The target was an archaeal zinc finger ZPR1-type domain-containing protein.

Target sequence: MDSIKNQKCPFCLKNSATLSEDEKNIKEVGKVFILKLKCDACGINTQEVEIEGNKKPKVEFKVKNQNDLKKQIIKSSSAIIKIPELKISIKPTENSVGDITTVQEFIDNLIKYIQETNEISSNEYKKSEKLLDELDAAKENNGNITLIIEDKEGNSAIV

Starting nanobody, numbered sequentially like the target: QVQLVESGGSLVQPGGSLRLSCAASGRTFRIAAMGWFRQAPGKEREFVAAINWIDDSTNYADSAKGRFTLSRDNTKNTVYLQMNSLKPDDTAVYYCAALTNSLEGGRLVFYVYWGQGTQVTVSS

A model of the two together, with the target as the first chain:
Amino acid sequence: MDSIKNQKCPFCLKNSATLSEDEKNIKEVGKVFILKLKCDACGINTQEVEIEGNKKPKVEFKVKNQNDLKKQIIKSSSAIIKIPELKISIKPTENSVGDITTVQEFIDNLIKYIQETNEISSNEYKKSEKLLDELDAAKENNGNITLIIEDKEGNSAIV
Amino acid sequence: QVQLVESGGSLVQPGGSLRLSCAASGRTFRIAAMGWFRQAPGKEREFVAAINWIDDSTNYADSAKGRFTLSRDNTKNTVYLQMNSLKPDDTAVYYCAALTNSLEGGRLVFYVYWGQGTQVTVSS
């Protein structure tokens, strides 16, 4: 990881920004760059990922077993992630960042998100509970889900 | 590509309060931060306050701490600056700004969008 501190922040213009670059060589993908900006004065904090080599605008991966949970998801901030068996489509928002996680971390984060947004009527709670059960089943090798990533710039992968 | 519309600037007496708002719109925007800057006559534009768009944390210039509060409307891409205990030195044109980023050739490239400004005058 290389970082350069005390750089001029592009927002507040103070010399309080840290630019960071991490390079990873990931089997079957090649070089992946993780680029970060953090400013201690104005609080901006953002990151993005870029795949240098084999860019694929659509990636499909079935989660079938425990070893699949250890696979890595490389996701740019522009990526759409779908789980067709559960009729889930996760579109990028203004809060989206590029990141690298495991499949298990992705599923765990999705479970947490559903739990945190489930504040409401009994019908919505029951639908959320069913989704949570199916996500838990996928983690325990008792159900199959398919992860589809659509990324027009090709900076996403599952390996 | 991001358009910013400020409102709420007015004439107020010292010790008074004022609330500025800034609505962001546009076809595509991945906003890293939004915030407020100000420019008094004869002075350079200076940072006032910013909110991180990812975790909603806020940061303030020393001149604003304890008196100004920045908040966000999660549903409308709008930020608000609540200004209390206003002083004549707070007289300025207040600008909303948005920081966006994109990835170009292995580098983060940043764009800052500015509103047209709203005048705040604190008369003694």

All structures and outcomes here are model predictions, and experiments might show otherwise.

The first step, Glu104Val in CDR3, ranked lower than the starting design. The glutamate had no consistent contact with the target, yet the valine variant could not be docked with confidence. The contacts did not explain this.

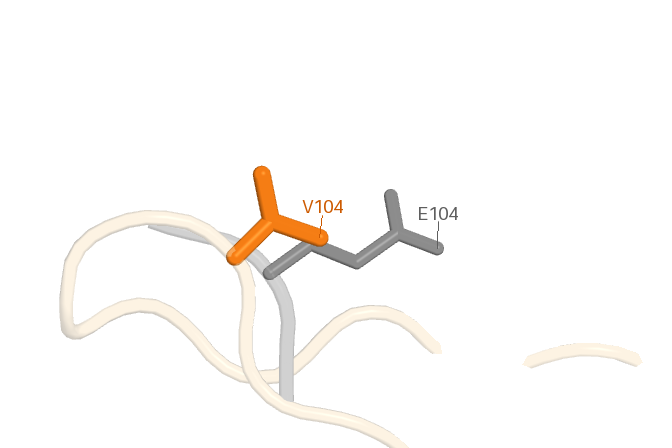
Glu104Val, with the old side chain gray and the new one orange; target residues, blue in these close-ups, are too distant to appear here. Each close-up shows one of several predicted models, with close polar atoms joined by dashes; only those that persist from model to model count as bonds in the text.

Arg30Leu in CDR1 also ranked lower. The arginine had hydrogen-bonded to target Ser77 and Ser78, which a leucine side chain cannot do. Losing those bonds may be why no reliable complex emerged.

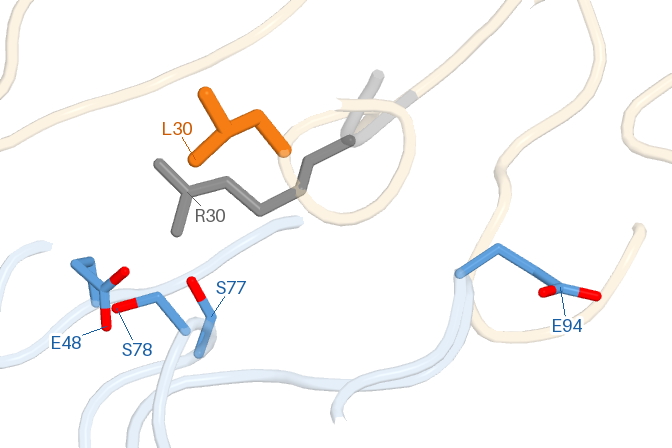
Arg30Leu with target Glu48, Ser77, Ser78 and Glu94.

With Gly106Asp in CDR3, the design ranked lower. The glycine's backbone had hydrogen-bonded to target Glu50, and the variant's placement was uncertain. Aspartate may have brought like charges together or restricted a turn that needed glycine's flexibility.

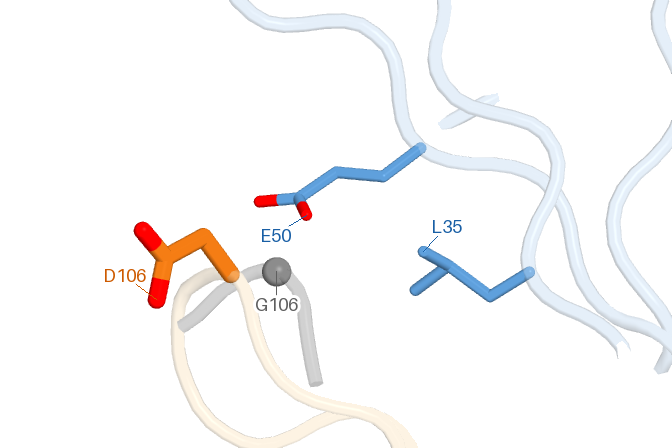
Gly106Asp with target Leu35 and Glu50.

Trp53Ala/Asn101Arg ranked higher and became the template for further changes. In CDR2, alanine kept the tryptophan's contact with target Glu94 and added a backbone hydrogen bond to target Asn95. In CDR3, the asparagine had only grazed target Thr46, whereas the longer arginine hydrogen-bonded to it and to the backbone of target Ser96. Binder Arg30 also gained a salt bridge to target Glu153. Arginine's reach plausibly helped, though neither change was tested alone.

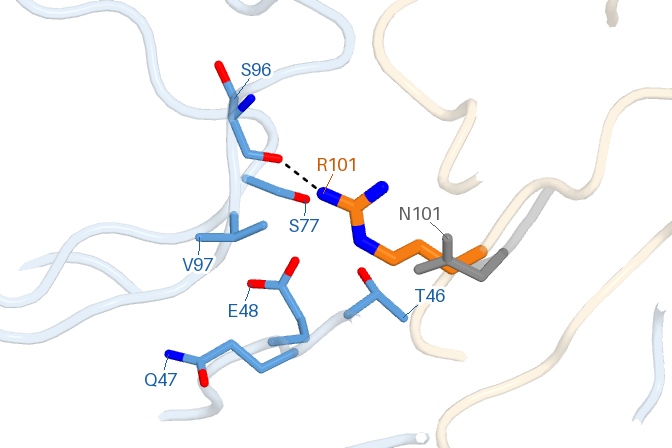
Asn101Arg with target Thr46, Gln47, Glu48, Ser77, Ser96 and Val97.

Arg30Gln/Leu99Tyr ranked far lower than this template and left the binding mode unresolved. Glutamine gave up the charge that had paired with target Glu153. In CDR3, Leu99 had nestled against target Pro10, Phe11 and Ile44, a hydrophobic patch where tyrosine may have been too bulky.

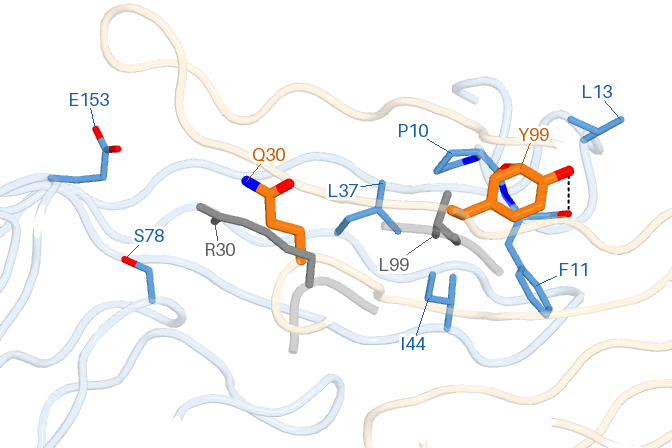
Arg30Gln/Leu99Tyr with target Pro10, Phe11, Leu37, Ile44 and Glu153.

Arg30Glu ranked higher and was carried forward. The salt bridge to target Glu153 disappeared, and the glutamate found no lasting partner. Binder Asn52 gained contact with target Ile44, but contacts with target Phe11, Cys12 and Asn95 were lost elsewhere. These shifts did not account for the gain. They did show that the salt bridge was dispensable, making tyrosine the likelier problem in the previous step.

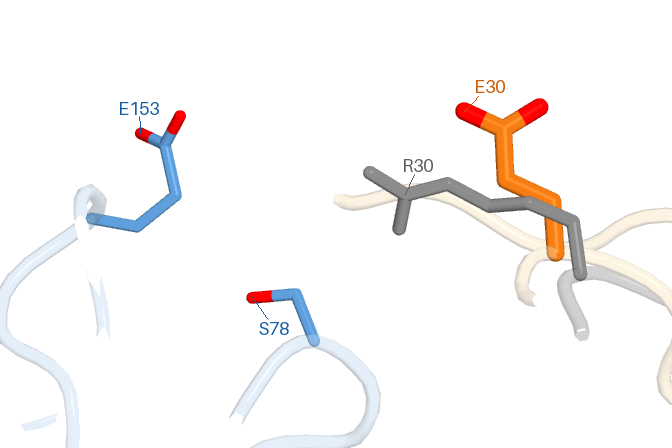
Arg30Glu with target Ser78 and Glu153.

Leu99Ala/Gly106Lys came out far lower. Alanine still touched target Phe11 but lost the leucine's contact with target Pro10. Where the glycine had only brushed the target, lysine reached its Phe33 and formed a salt bridge with its Glu52. Thinner hydrophobic packing, a stiffer loop or both may have outweighed that new charge pair.

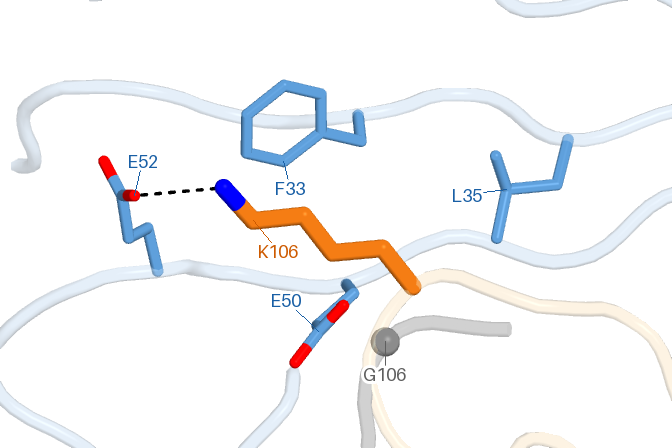
Gly106Lys with target Phe33, Leu35, Glu50 and Glu52.

The ranking was lower for Arg101His/Leu108Arg, both in CDR3. Histidine lay against target Glu48 without any of Arg101's hydrogen bonds to target Thr46, Ser77 and Ser96. The new Arg108 kept the leucine's contacts with target Leu35 and Lys36 and bonded to the latter's backbone, but no longer touched target Glu48. Binder Arg27 also came near the like-charged target Lys152. The lost hydrogen bonds were one likely cost.

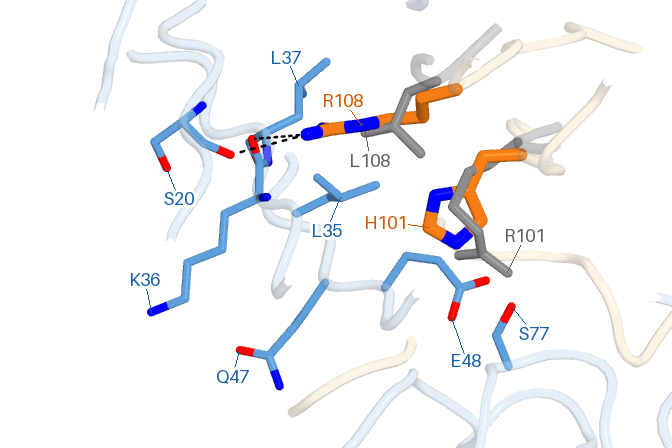
Arg101His/Leu108Arg with target Leu35, Lys36, Glu48 and Ser77.

Ala97Val/Gly106Asn, also in CDR3, ranked far lower. Valine touched target Phe11 as alanine had, and asparagine stayed as loosely engaged as glycine. Elsewhere, binder Val112 lost target Phe11 and binder Arg101 lost its bond to target Ser77. Either larger side chain could have nudged the loop out of place.

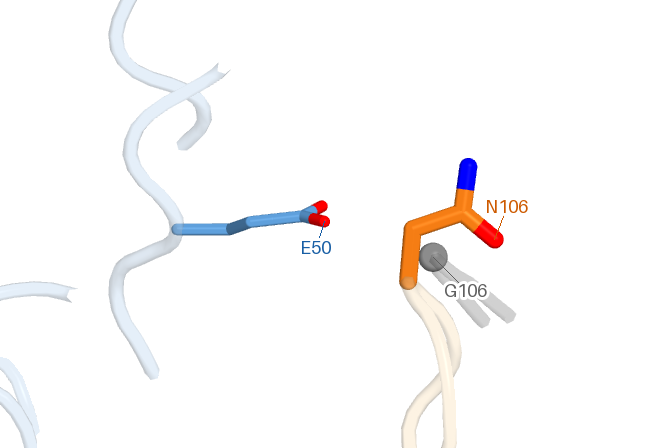
Gly106Asn with target Glu50.

Arg101Trp/Phe110Tyr placed lower than the template. Tryptophan spread across target Thr46, Gln47, Glu48 and Ser77 but made none of the arginine's hydrogen bonds. In CDR3, tyrosine preserved the phenylalanine's packing with target Pro10 and Leu37 and added a hydrogen bond to target Thr46. Binder Asn52 lost its bond to the backbone of target Asn45. Broader contact apparently did not make up for the missing polar links.

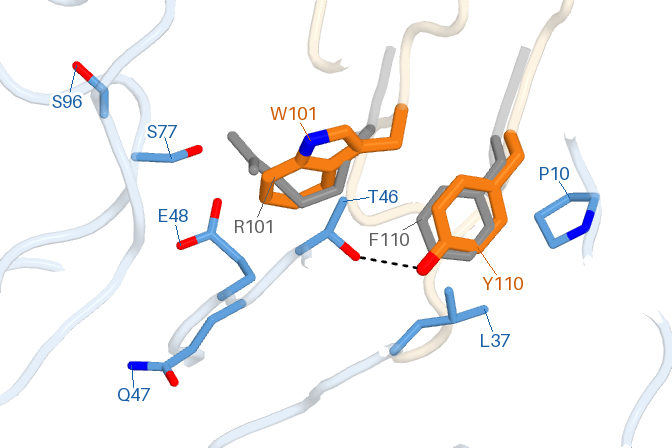
Arg101Trp/Phe110Tyr with target Pro10, Leu37, Thr46, Gln47, Glu48 and Ser77.

Gly35Lys/Phe110Glu ranked far lower, with no dependable docking arrangement. Gly35 in CDR1 had sat at the edge of target Phe11, and Phe110 had covered target Pro10 and Leu37. Both changes put charges beside nonpolar surface, where shedding water was probably costly.

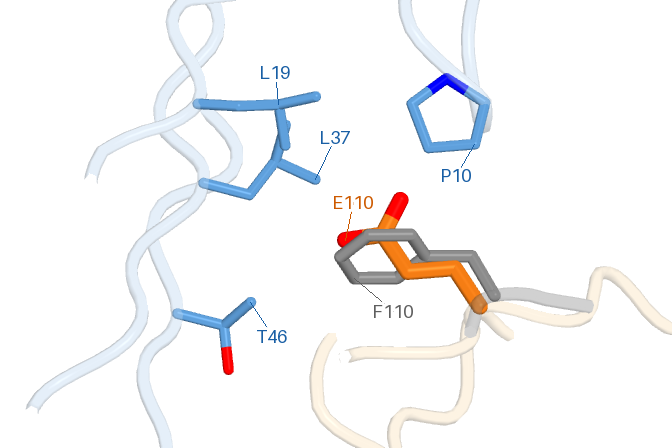
Phe110Glu, laid onto the template's pose, with target Pro10, Leu19, Leu37 and Thr46.

Leu103Phe in CDR3 sent the ranking far lower. The ring kept the leucine's contacts with target Glu48 and Glu50 and extended to target Glu153, while binder Leu108 lost contact with target Lys36. A large aromatic group may have fitted poorly among these acidic side chains and displaced the loop.

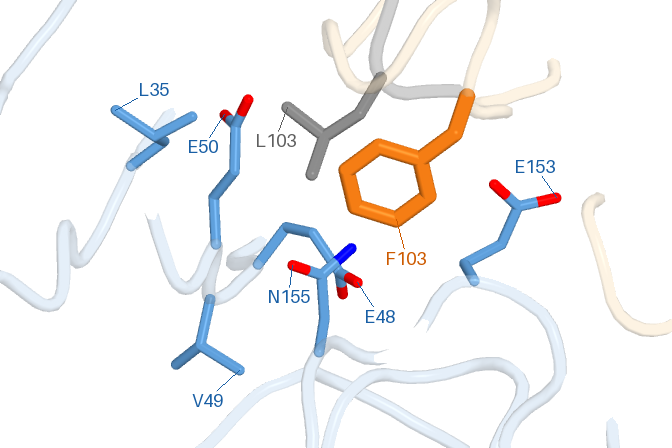
Leu103Phe with target Leu35, Glu48, Glu50 and Glu153.

Ala33Pro/Leu103Phe likewise ranked far lower, and its complex could not be modelled confidently. Ala33 in CDR1 had rested against target Ile44, and proline may have distorted the backbone there. Its effect was hard to judge, since phenylalanine beside target Glu48 and Glu50 had already fared badly alone.

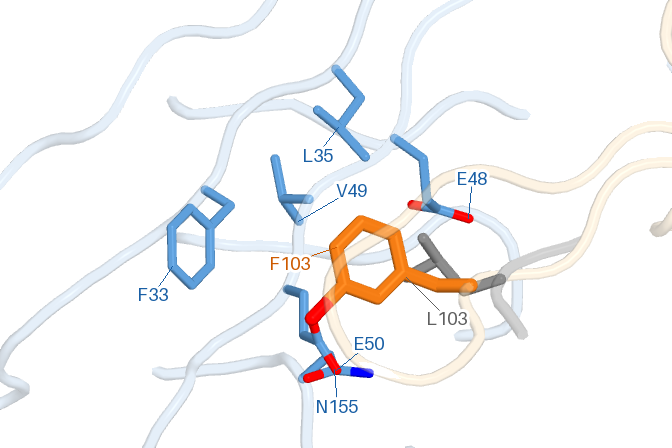
Leu103Phe with target Phe33, Leu35, Glu48 and Glu50.

For Arg101Val/Leu108Tyr, the ranking was far lower. Valine touched only target Thr46 and could not supply the arginine's hydrogen bonds. Tyrosine kept the leucine's contacts with target Leu35 and Lys36, reached target Leu19, and bonded to the backbone of target Ser20 and Lys36. Binder Asn52, however, let go of target Ile44 and Asn45. Again, gains elsewhere seemed unable to offset the lost bonds.

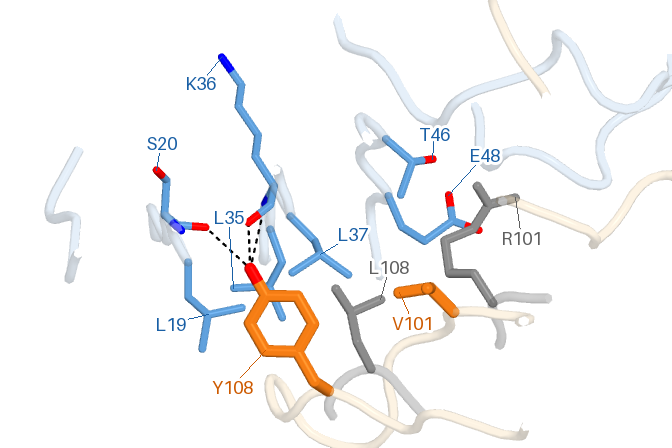
Arg101Val/Leu108Tyr with target Leu19, Ser20, Leu35, Lys36 and Thr46.

Ile54Ser/Leu103Ala ranked higher and became the template. In CDR2, serine reduced the isoleucine's packing against target Val97 to a light touch. Alanine retained the contacts with target Glu48 and Glu50, and the backbones of binder Gly105 and Gly106 now hydrogen-bonded to that Glu50. A smaller residue at 103 may have let the loop settle closer, consistent with the phenylalanine result, although the serine's share was not isolated.

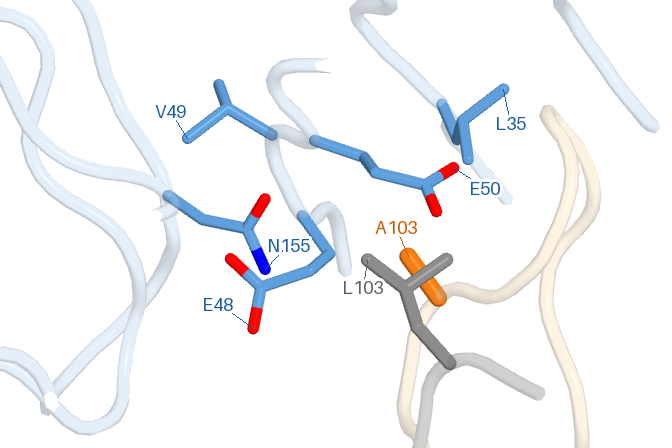
Leu103Ala with target Leu35, Glu48, Val49 and Glu50.

That design, carrying Arg30Glu/Trp53Ala/Ile54Ser/Asn101Arg/Leu103Ala, was the best overall. It ranked far higher than the start, with a moderately confident predicted interface.

Final sequence: QVQLVESGGSLVQPGGSLRLSCAASGRTFEIAAMGWFRQAPGKEREFVAAINASDDSTNYADSAKGRFTLSRDNTKNTVYLQMNSLKPDDTAVYYCAALTRSAEGGRLVFYVYWGQGTQVTVSS

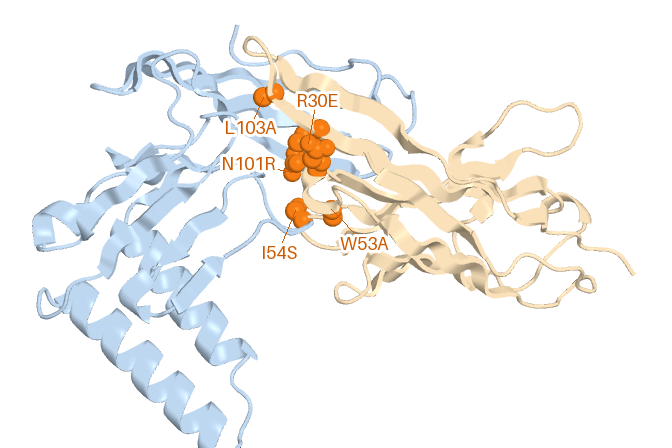
The final complex, with the target pale blue, the binder pale orange and the side chains that differ from the start as orange spheres.

The predictions favored close nonpolar packing around target Pro10, Phe11 and Leu37, supplied by binder Ala97, Leu99, Phe110 and Val112 with framework Phe37. They also favored a long hydrogen-bond donor, arginine, at binder position 101 to reach target Thr46, Ser77 and Ser96, though it was only ever changed alongside another residue. Along the target's Glu48 and Glu50, the best design used alanine at 103 and glycines at 105 and 106, whose backbones did the bonding. Binder Asn52 held the backbone of target Asn45, Leu108 covered target Leu35 to Leu37, and framework Arg72 paired with target Glu94. Small residues sufficed at binder positions 53 and 54, and glutamate was preferred at 30 and 104 without a clear contact-based reason.

The predictions argued against aromatic bulk at binder position 103 and against replacing Gly106. Less directly, they disfavored resizing Leu99, placing charge against the hydrophobic patch, and trading Arg101's hydrogen bonds for extra contacts elsewhere.